This site on the target poses a mixed chemical problem. Much of its surface is greasy: M1, V15, L21, V25, F40, A46, L49, L50, I53 and L55 offer nonpolar side chains that a binder could bury. Threaded among them are charges of both signs, with K3, K16, R18 and R45 on one side of the ledger and E20, E23, E51 and D52 on the other. Y27, T41 and exposed backbone add hydrogen-bonding groups. A binder has to cover the greasy parts while giving the polar groups suitable partners.

The target was ribonuclease VapC from Thermoproteaceae, possibly one domain of it. Structures and outcomes alike were computed, not measured in a laboratory, so whether any design really binds is unknown.

Target sequence: MVKVLVDTDVVIDCVKGRLELGEGVYYISEITLYELLRGFTDIERAKRLLEDIFLVVWNDNSILLRAAEIYRELRRRGVTISDADILIGATAIAKNMPLWTRNVKHFTPLAEFGLKLYREGPRPP

The starting design was a 69-residue minibinder that met the target with three helices. It served as the first current lead.

Starting binder sequence: DDKEERLIRLAEDNSGAYLLYVFRAMRELYELFRRSRAARNGDPAVDDEEDRRVYEYRDRVDERFRRRR

Co-folded model of the target and the binder:
């Protein structure tokens, strides 16, 4: 059974039918949920549907403390990364889940903080 | 979380039913997304080619699950 934190761009690809979810339990961060919801006019219906597909990881102390630690170290090194990507990565790290994203280069700096990326091989439609 | 426990049990106990449930929710979510884009743009014809290709793919997947019922 696969447990994977799914980034916003991958969720959009799944919704559009460009990727299929295999057997597994799929999570999205609170930040990803927000990013998706602002794209819908019927926000409440979209939220119910997203929660039927994904389990939401809400921010807690472990996530926020890890995110702050990552921000401070990356800033010290002059590495620029968005707050959204830090929080998404920190969610994956704190909950010990690989992150499934197309934005691999944006998340490479987080590997040293324990971030693992989910590697999906080519799949026919 | 009560929902998390239910979803994990469904996925472990009956992966076919789980996948069908997820597929149906995805299809509804896509339709809602399309309507939201049309409402913001004021023109439902925008990006019809890409949306049509994706929509046709999803119809084929839905037919596969229907035939297995």

The first variant carried two mutations, L29R and E50L. In the current lead, L29 sat mid-helix 2 and packed against the target's V15, F40, A46, L49 and L50, while E50 on helix 3 formed a salt bridge with the target's R18. The variant ranked far worse, and the starting design stayed in place. The model reached no reliable placement, so the new contacts could not be read. Putting a charge among nonpolar side chains probably hurt, but E50L changed at the same time and the two effects cannot be separated.

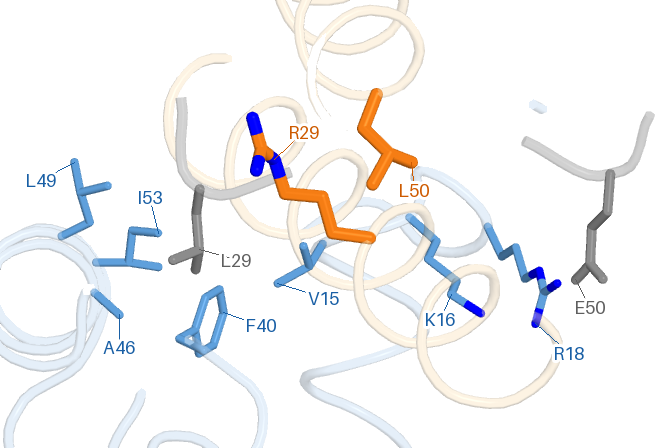
L29R and E50L on the binder, laid onto the earlier design's pose, with the old side chains gray, the new ones orange and target residues including V15, R18, F40 and L49 blue. Here and below, any dashes link polar atoms that lie close in one sampled model; the text goes by what most predictions agree on, which may be fewer bonds.

The next variant, L29W, changed only the helix 2 leucine and its nonpolar surroundings of V15, F40, A46, L49 and L50 on the target. It was computed to be unfavorable, and the current lead was kept. No trustworthy pose emerged to show where the tryptophan went. Its bulk may simply have been too much for a space that held leucine.

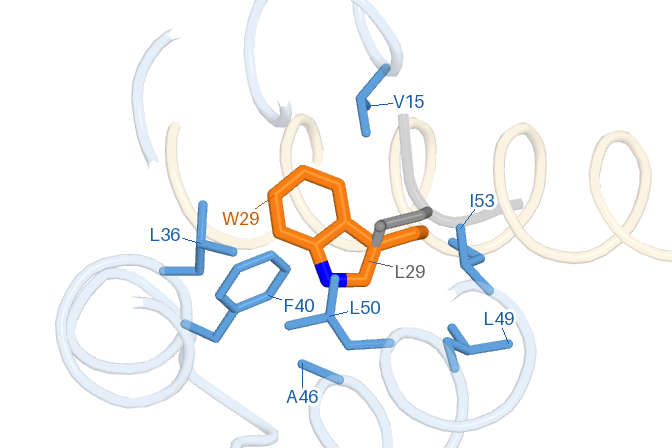
L29W on the binder, with target residues including V15, F40, A46, L49 and I53.

L29Y put a different aromatic residue in the same place, against the same five target residues. This variant ranked far worse and was not carried forward. Its pose was also too uncertain to interpret. Tyrosine is large and carries a polar hydroxyl, and either feature could be a poor match for nonpolar surroundings.

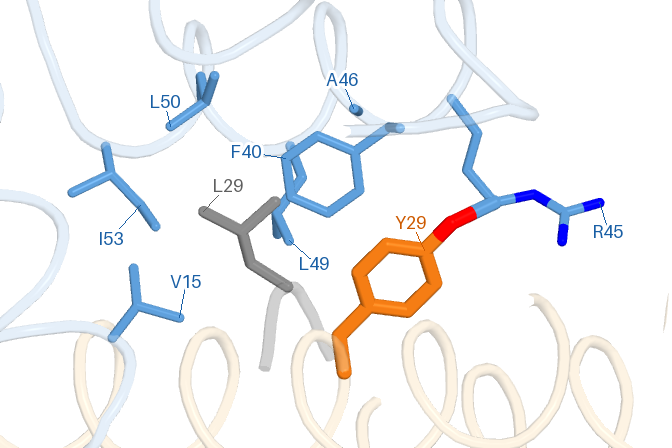
L29Y on the binder, with target residues including V15, F40, A46, L49 and L50.

L32V trimmed a leucine one turn further along helix 2, where it had packed on the target's F40, R45 and A46. The ranking hardly moved, and the current lead stood. V32 still touched F40 and R45 but gave up A46; elsewhere the binder's I8 gained M1, S36 packed on T41 and E50 reached K16. The shorter side chain remained nonpolar, which may be why so little changed.

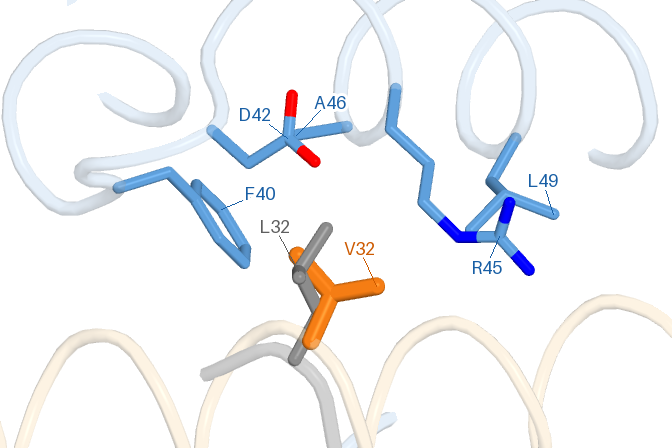
L32V on the binder, with target residues including F40, R45 and A46.

F33L replaced the neighboring phenylalanine, which had packed on the target's K16 and F40. The variant came out level with the current lead, which was retained. L33 kept F40 and lost K16, while the binder's E50 picked up K16 through packing and a salt bridge. The binder's R53 also came near the target's R18, a like-charge pairing. The new attraction at K16 may have made up for the lost ring.

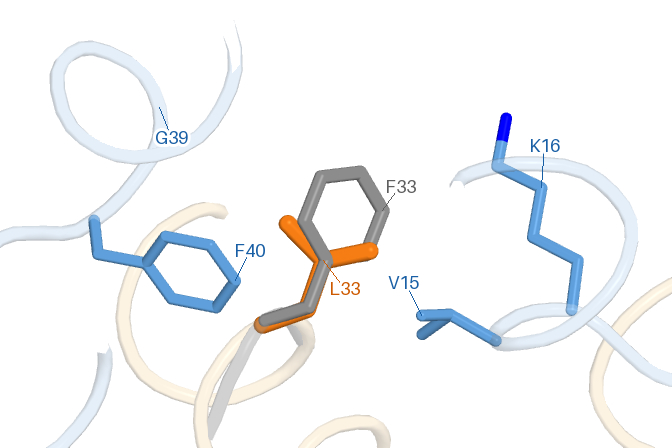
F33L on the binder, with target residues including K16 and F40.

Three mutations came together next: K3Q, S15A and E50L. K3, near the start of helix 1, had packed on the target's E51 and hydrogen-bonded to its backbone; S15, at the start of helix 2, only grazed E23; E50 held its salt bridge with R18. The variant ranked worse, leaving the current lead unchanged. No dependable pose was available to show the replacements' contacts. Two charged side chains had been neutralized beside oppositely charged target residues, a plausible cost, though no single mutation can be blamed.

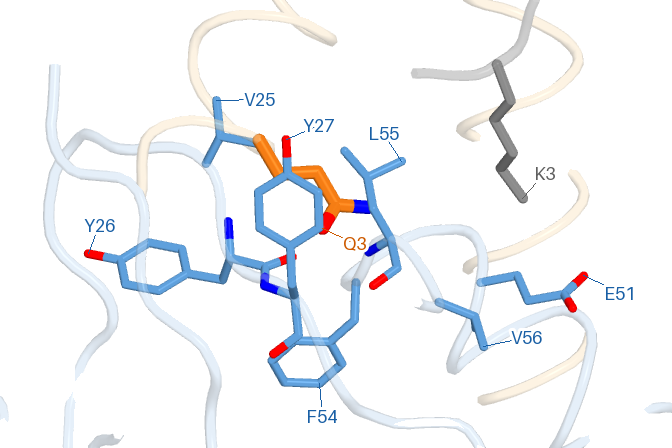
K3Q on the binder, laid onto the earlier design's pose, with target residues including Y27, E51 and L55.

Y21R fell on the face of helix 2 near the target's D52, which Y21 had met with a hydrogen bond and packing. This variant ranked better and became the current lead. R21 formed a salt bridge with D52. A positive side chain suits that acidic neighbor, a likely reason for the computed gain.

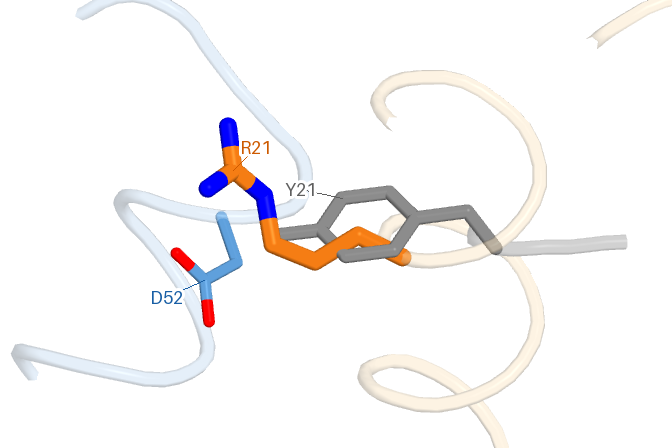
Y21R on the binder, with the target's D52.

The following variant combined L7M on helix 1 with E28D on helix 2. In the current lead, L7 made no lasting contact with the target, whereas E28 formed a salt bridge with R45 and packed on L49. The pair was computed to be favorable, and the variant became the current lead. M7 now packed on the target's L55; D28 kept L49 but no longer paired with R45. The binder's A11 also gained M1. Methionine's flexible nonpolar chain suits L55, but the gain belongs to the pair, and the contacts do not explain why losing a salt bridge did no net harm.

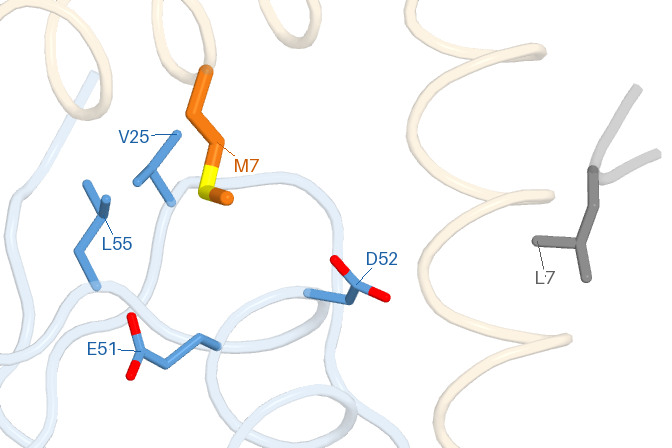
L7M on the binder, with the old binder laid onto the new pose and target residues including V25, D52 and L55.

E4K reversed a charge on helix 1. E4 had formed a salt bridge with the target's K3, hydrogen-bonded to Y27 and packed on Y27 and L55. The variant ranked worse, so E4 remained in the current lead. K4 retained only L55, and the pose shifted. The binder's I8 gained L55 and N14 a hydrogen bond to E23, but the binder's K3 lost its salt bridge with the target's E51, A11 lost M1, and Y18 lost its hydrogen bond to the backbone of G24. Lysine would be expected to repel the target's K3 where glutamate had attracted it.

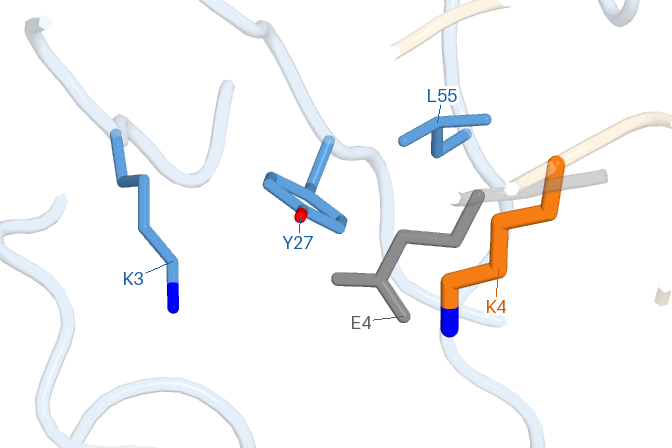
E4K on the binder, with the target's K3, Y27 and L55.

L29Y was then tested in the new background, where L29 still packed on the target's V15, F40, A46, L49 and L50. It ranked far worse here too, and the current lead kept its leucine. This time the pose could be read: Y29 touched V15, F40, L49 and L50 but not A46. The binder had shifted, and Y18 and S36 lost hydrogen bonds to the backbone of G24 and to T41. A larger, more polar side chain seems ill suited to this nonpolar spot.

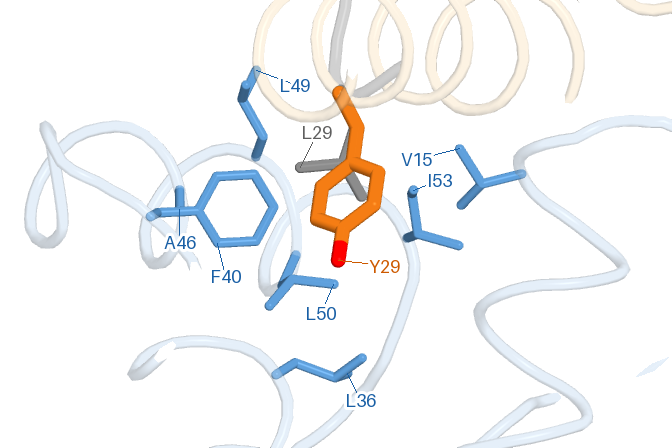
L29Y on the binder in the later background, with target residues including V15, F40, A46, L49 and L50.

R58Y changed a helix 3 arginine that formed a salt bridge with the target's D7. The variant ranked better and became the current lead. Y58 hydrogen-bonded to the backbone of V15 as the pose shifted. The binder's S15 and L19 packed on E23 and G22, and F23 on E20; meanwhile Y18 lost the G24 backbone, R21 its salt bridge with D52, and L29 its contact with V15. Tyrosine can offer both a polar group and a ring here, which may have outweighed those losses.

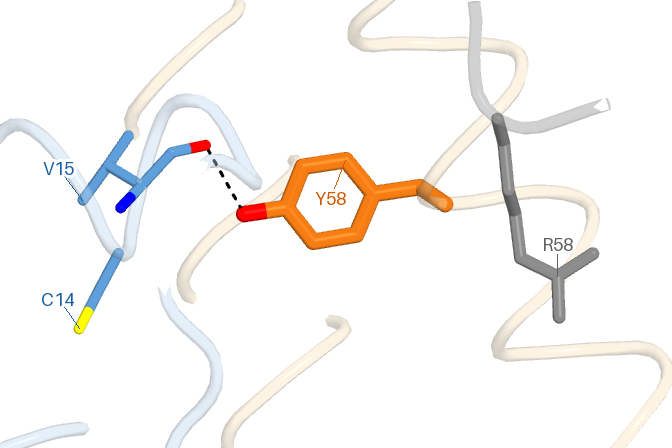
R58Y on the binder, with the old binder laid onto the new pose and the target's C14 and V15.

F23Y added a hydroxyl to a helix 2 ring that packed on the target's E20. The result was essentially a tie, and F23 was kept. Y23 hydrogen-bonded to the backbone of L21, and the binder's L19 gained E23, but Y57 lost its hydrogen bond to E20. One polar contact appeared as another vanished, which may account for the balance.

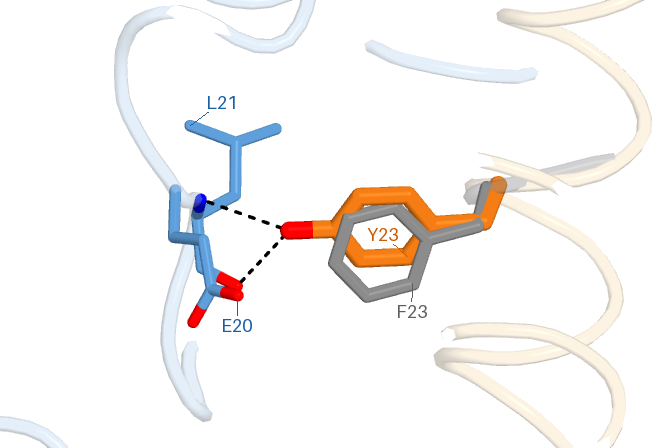
F23Y on the binder, with the target's E20 and L21.

Y58L returned to helix 3, where Y58 hydrogen-bonded to the backbone of the target's V15. The variant ranked far worse, so the tyrosine stayed. L58 found no lasting contact. The binder's R21 recovered its salt bridge with D52, but L19 lost G22 and Y57 lost its hydrogen bond to E20. Leucine cannot make the side-chain hydrogen bond that tyrosine made, a probable part of the cost.

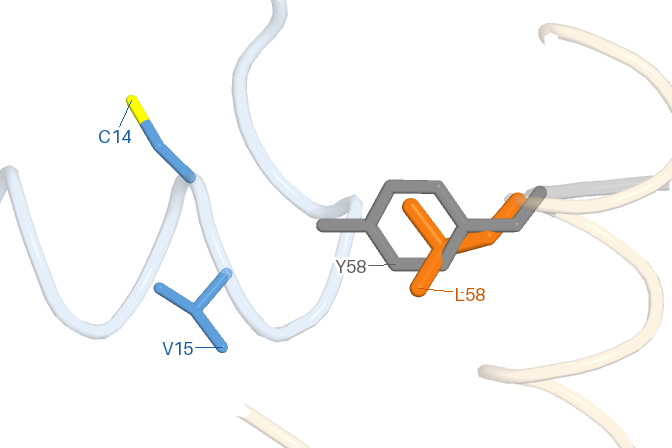
Y58L on the binder, with the target's C14 and V15.

R60M altered a helix 3 residue at the margin, where R60 only brushed the target's P125. The ranking was practically unchanged, and the mutation was not carried forward. M60 made no stable contact. With so little interaction to lose, a neutral result is unsurprising.

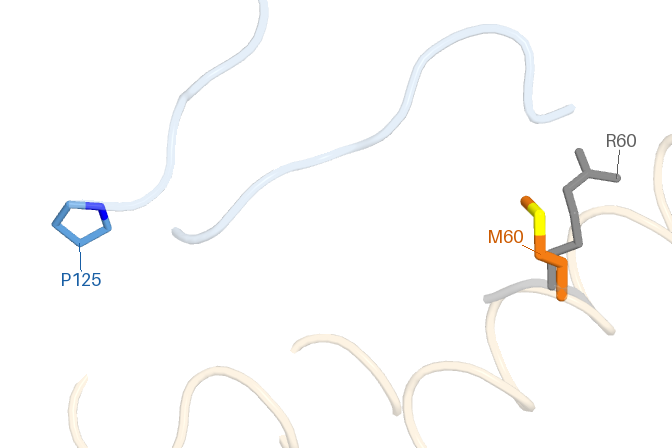
R60M on the binder, with the target's P125.

E4L came back to helix 1. In this lead, E4 hydrogen-bonded to the target's Y27 and packed on Y27 and L55. The variant was computed to be unfavorable, and E4 was retained. L4 preserved both packing contacts but not the hydrogen bond; nearby, the binder's K3 lost its salt bridge with E51 and its hydrogen bond to that residue's backbone, and L19 lost G22. Leucine could supply nonpolar contact but not glutamate's charge or hydrogen bonding.

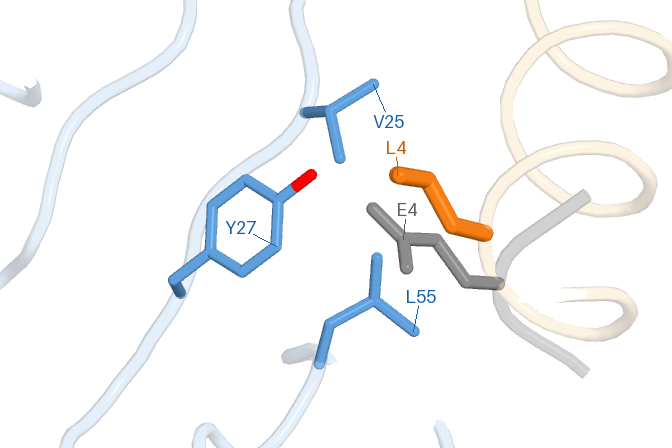
E4L on the binder, with the target's V25, Y27 and L55.

The next variant held A25L and F33L on helix 2 and V54T on helix 3. The old residues packed on the target's I53, F40 and K16, respectively. Together the mutations ranked about level with the current lead, which did not change. L25 touched D52 as well as I53, L33 kept F40, and T54 added a hydrogen bond to the backbone of K16 while still packing on it. All the original contacts survived, in keeping with a small net effect, though individual effects could be hidden.

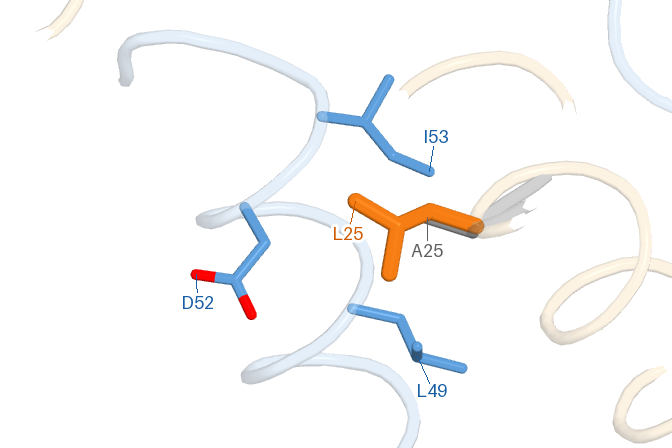
A25L on the binder, with the target's L49, D52 and I53.

Another triple variant brought A11S on helix 1 together with L19M and A25L on helix 2. A11 had packed on the target's M1, L19 on G22 and A25 on I53. The variant ranked better and became the current lead. M19 now packed on L21, G22 and E23, and L25 on D52 and I53, while S11 merely skimmed G24 and V25. The binder's Y18 gained V25 and L29 gained I53, though I8 lost V25 and E12 lost M1. Wider nonpolar contact may have helped, but the three mutations share the credit.

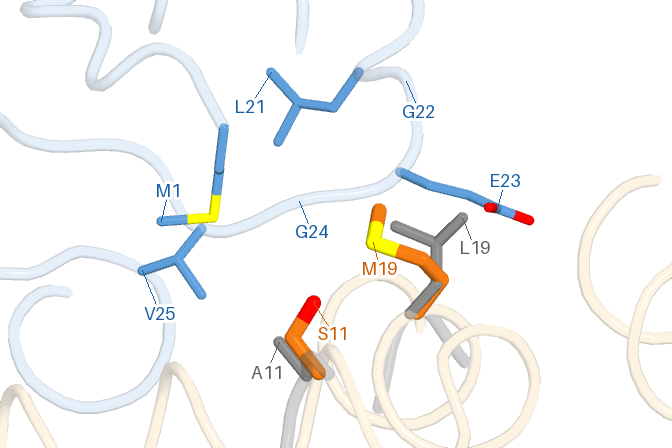
L19M and A11S on the binder, with target residues including M1, L21, G22, E23 and V25.

S36T added a methyl group near the end of helix 2. S36 had packed on the target's F40 and T41 and hydrogen-bonded to T41's side chain and backbone. The variant ranked about the same, and serine was kept. T36 held F40 and the backbone hydrogen bond but lost the other T41 contacts; the binder's L32 gained D42, while Y58 no longer packed on V15. Threonine retains serine's hydroxyl, a likely reason the change was tolerated.

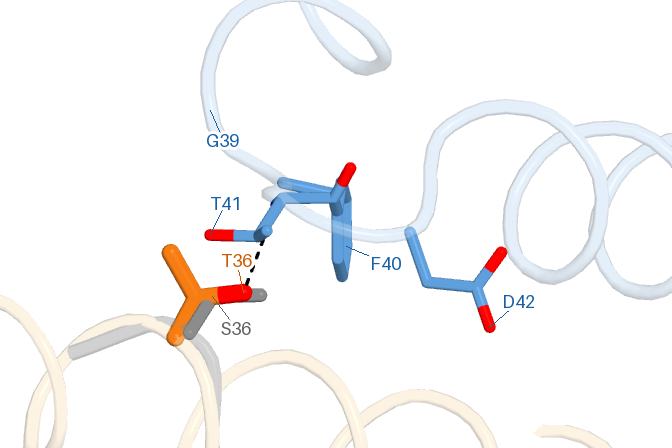
S36T on the binder, with the target's G39, F40, T41 and D42.

I8E placed an acid on helix 1 where isoleucine had packed on the target's M1. The variant ranked worse and was set aside. E8 gained a salt bridge with the target's K3 and a hydrogen bond to Y27, but the packing on M1 was gone. Losing nonpolar contact probably cost more than those polar partners returned.

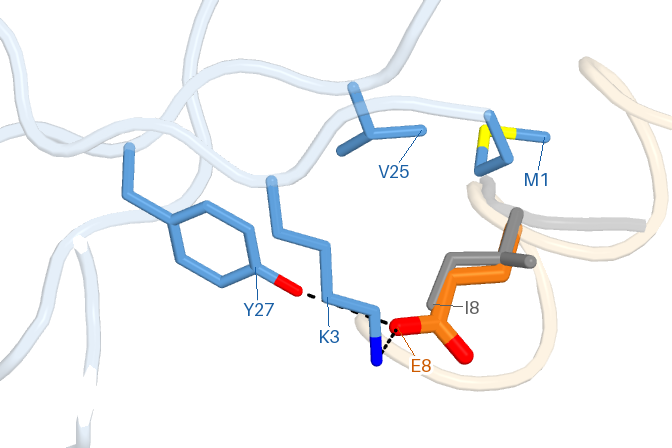
I8E on the binder, with the target's M1, K3, V25 and Y27.

The best design overall was therefore the lead carrying L7M, A11S, L19M, Y21R, A25L, E28D and R58Y. It ranked far better than the starting design, with a confidently predicted interface.

Final binder sequence: DDKEERMIRLSEDNSGAYMLRVFRLMRDLYELFRRSRAARNGDPAVDDEEDRRVYEYYDRVDERFRRRR

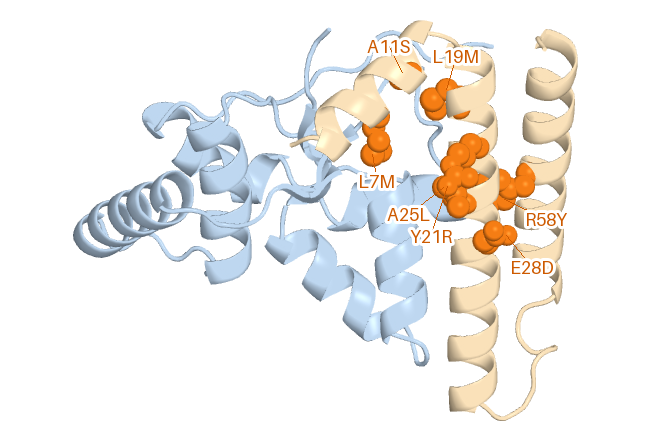
The whole final complex, with the target pale blue, the binder pale orange and the side chains that differ from the start shown as orange spheres.

What this target appears to want is a nonpolar center with well-placed polar contacts around it. At binder position 29, the predictions favor leucine against the target's F40, A46, L49, L50 and I53; tryptophan and tyrosine ranked worse, and arginine did so alongside another mutation. Position 8 also favors a nonpolar side chain, with isoleucine packing on M1. Along the same helix, position 4 favors glutamate, which can serve the target's K3 and Y27 while touching L55. Lysine and leucine each gave up part of that combination, and an acid at position 8 was no improvement.

Position 58 favors tyrosine, which hydrogen-bonds to the backbone of V15; arginine ranked below it and leucine far below. At position 21, arginine outranked tyrosine near D52, although its salt bridge was absent from the final pose, so that contact should not be treated as a fixed anchor. Methionine at 7 and 19 and leucine at 25 extend nonpolar contact in the final design, but they arrived in combinations and their separate worth is unknown. The same doubt covers serine at 11 and aspartate at 28.

Some positions look forgiving: leucine or valine at 32, phenylalanine or leucine at 33, serine or threonine at 36, and phenylalanine or tyrosine at 23 all ranked similarly, and position 60 hardly mattered. The predictions favor avoiding bulky aromatics at 29, loss of the acid at 4 and loss of nonpolar contact at 8. Keeping K3 and E50 near their opposite charges on the target is a reasonable precaution, though neither was tested alone.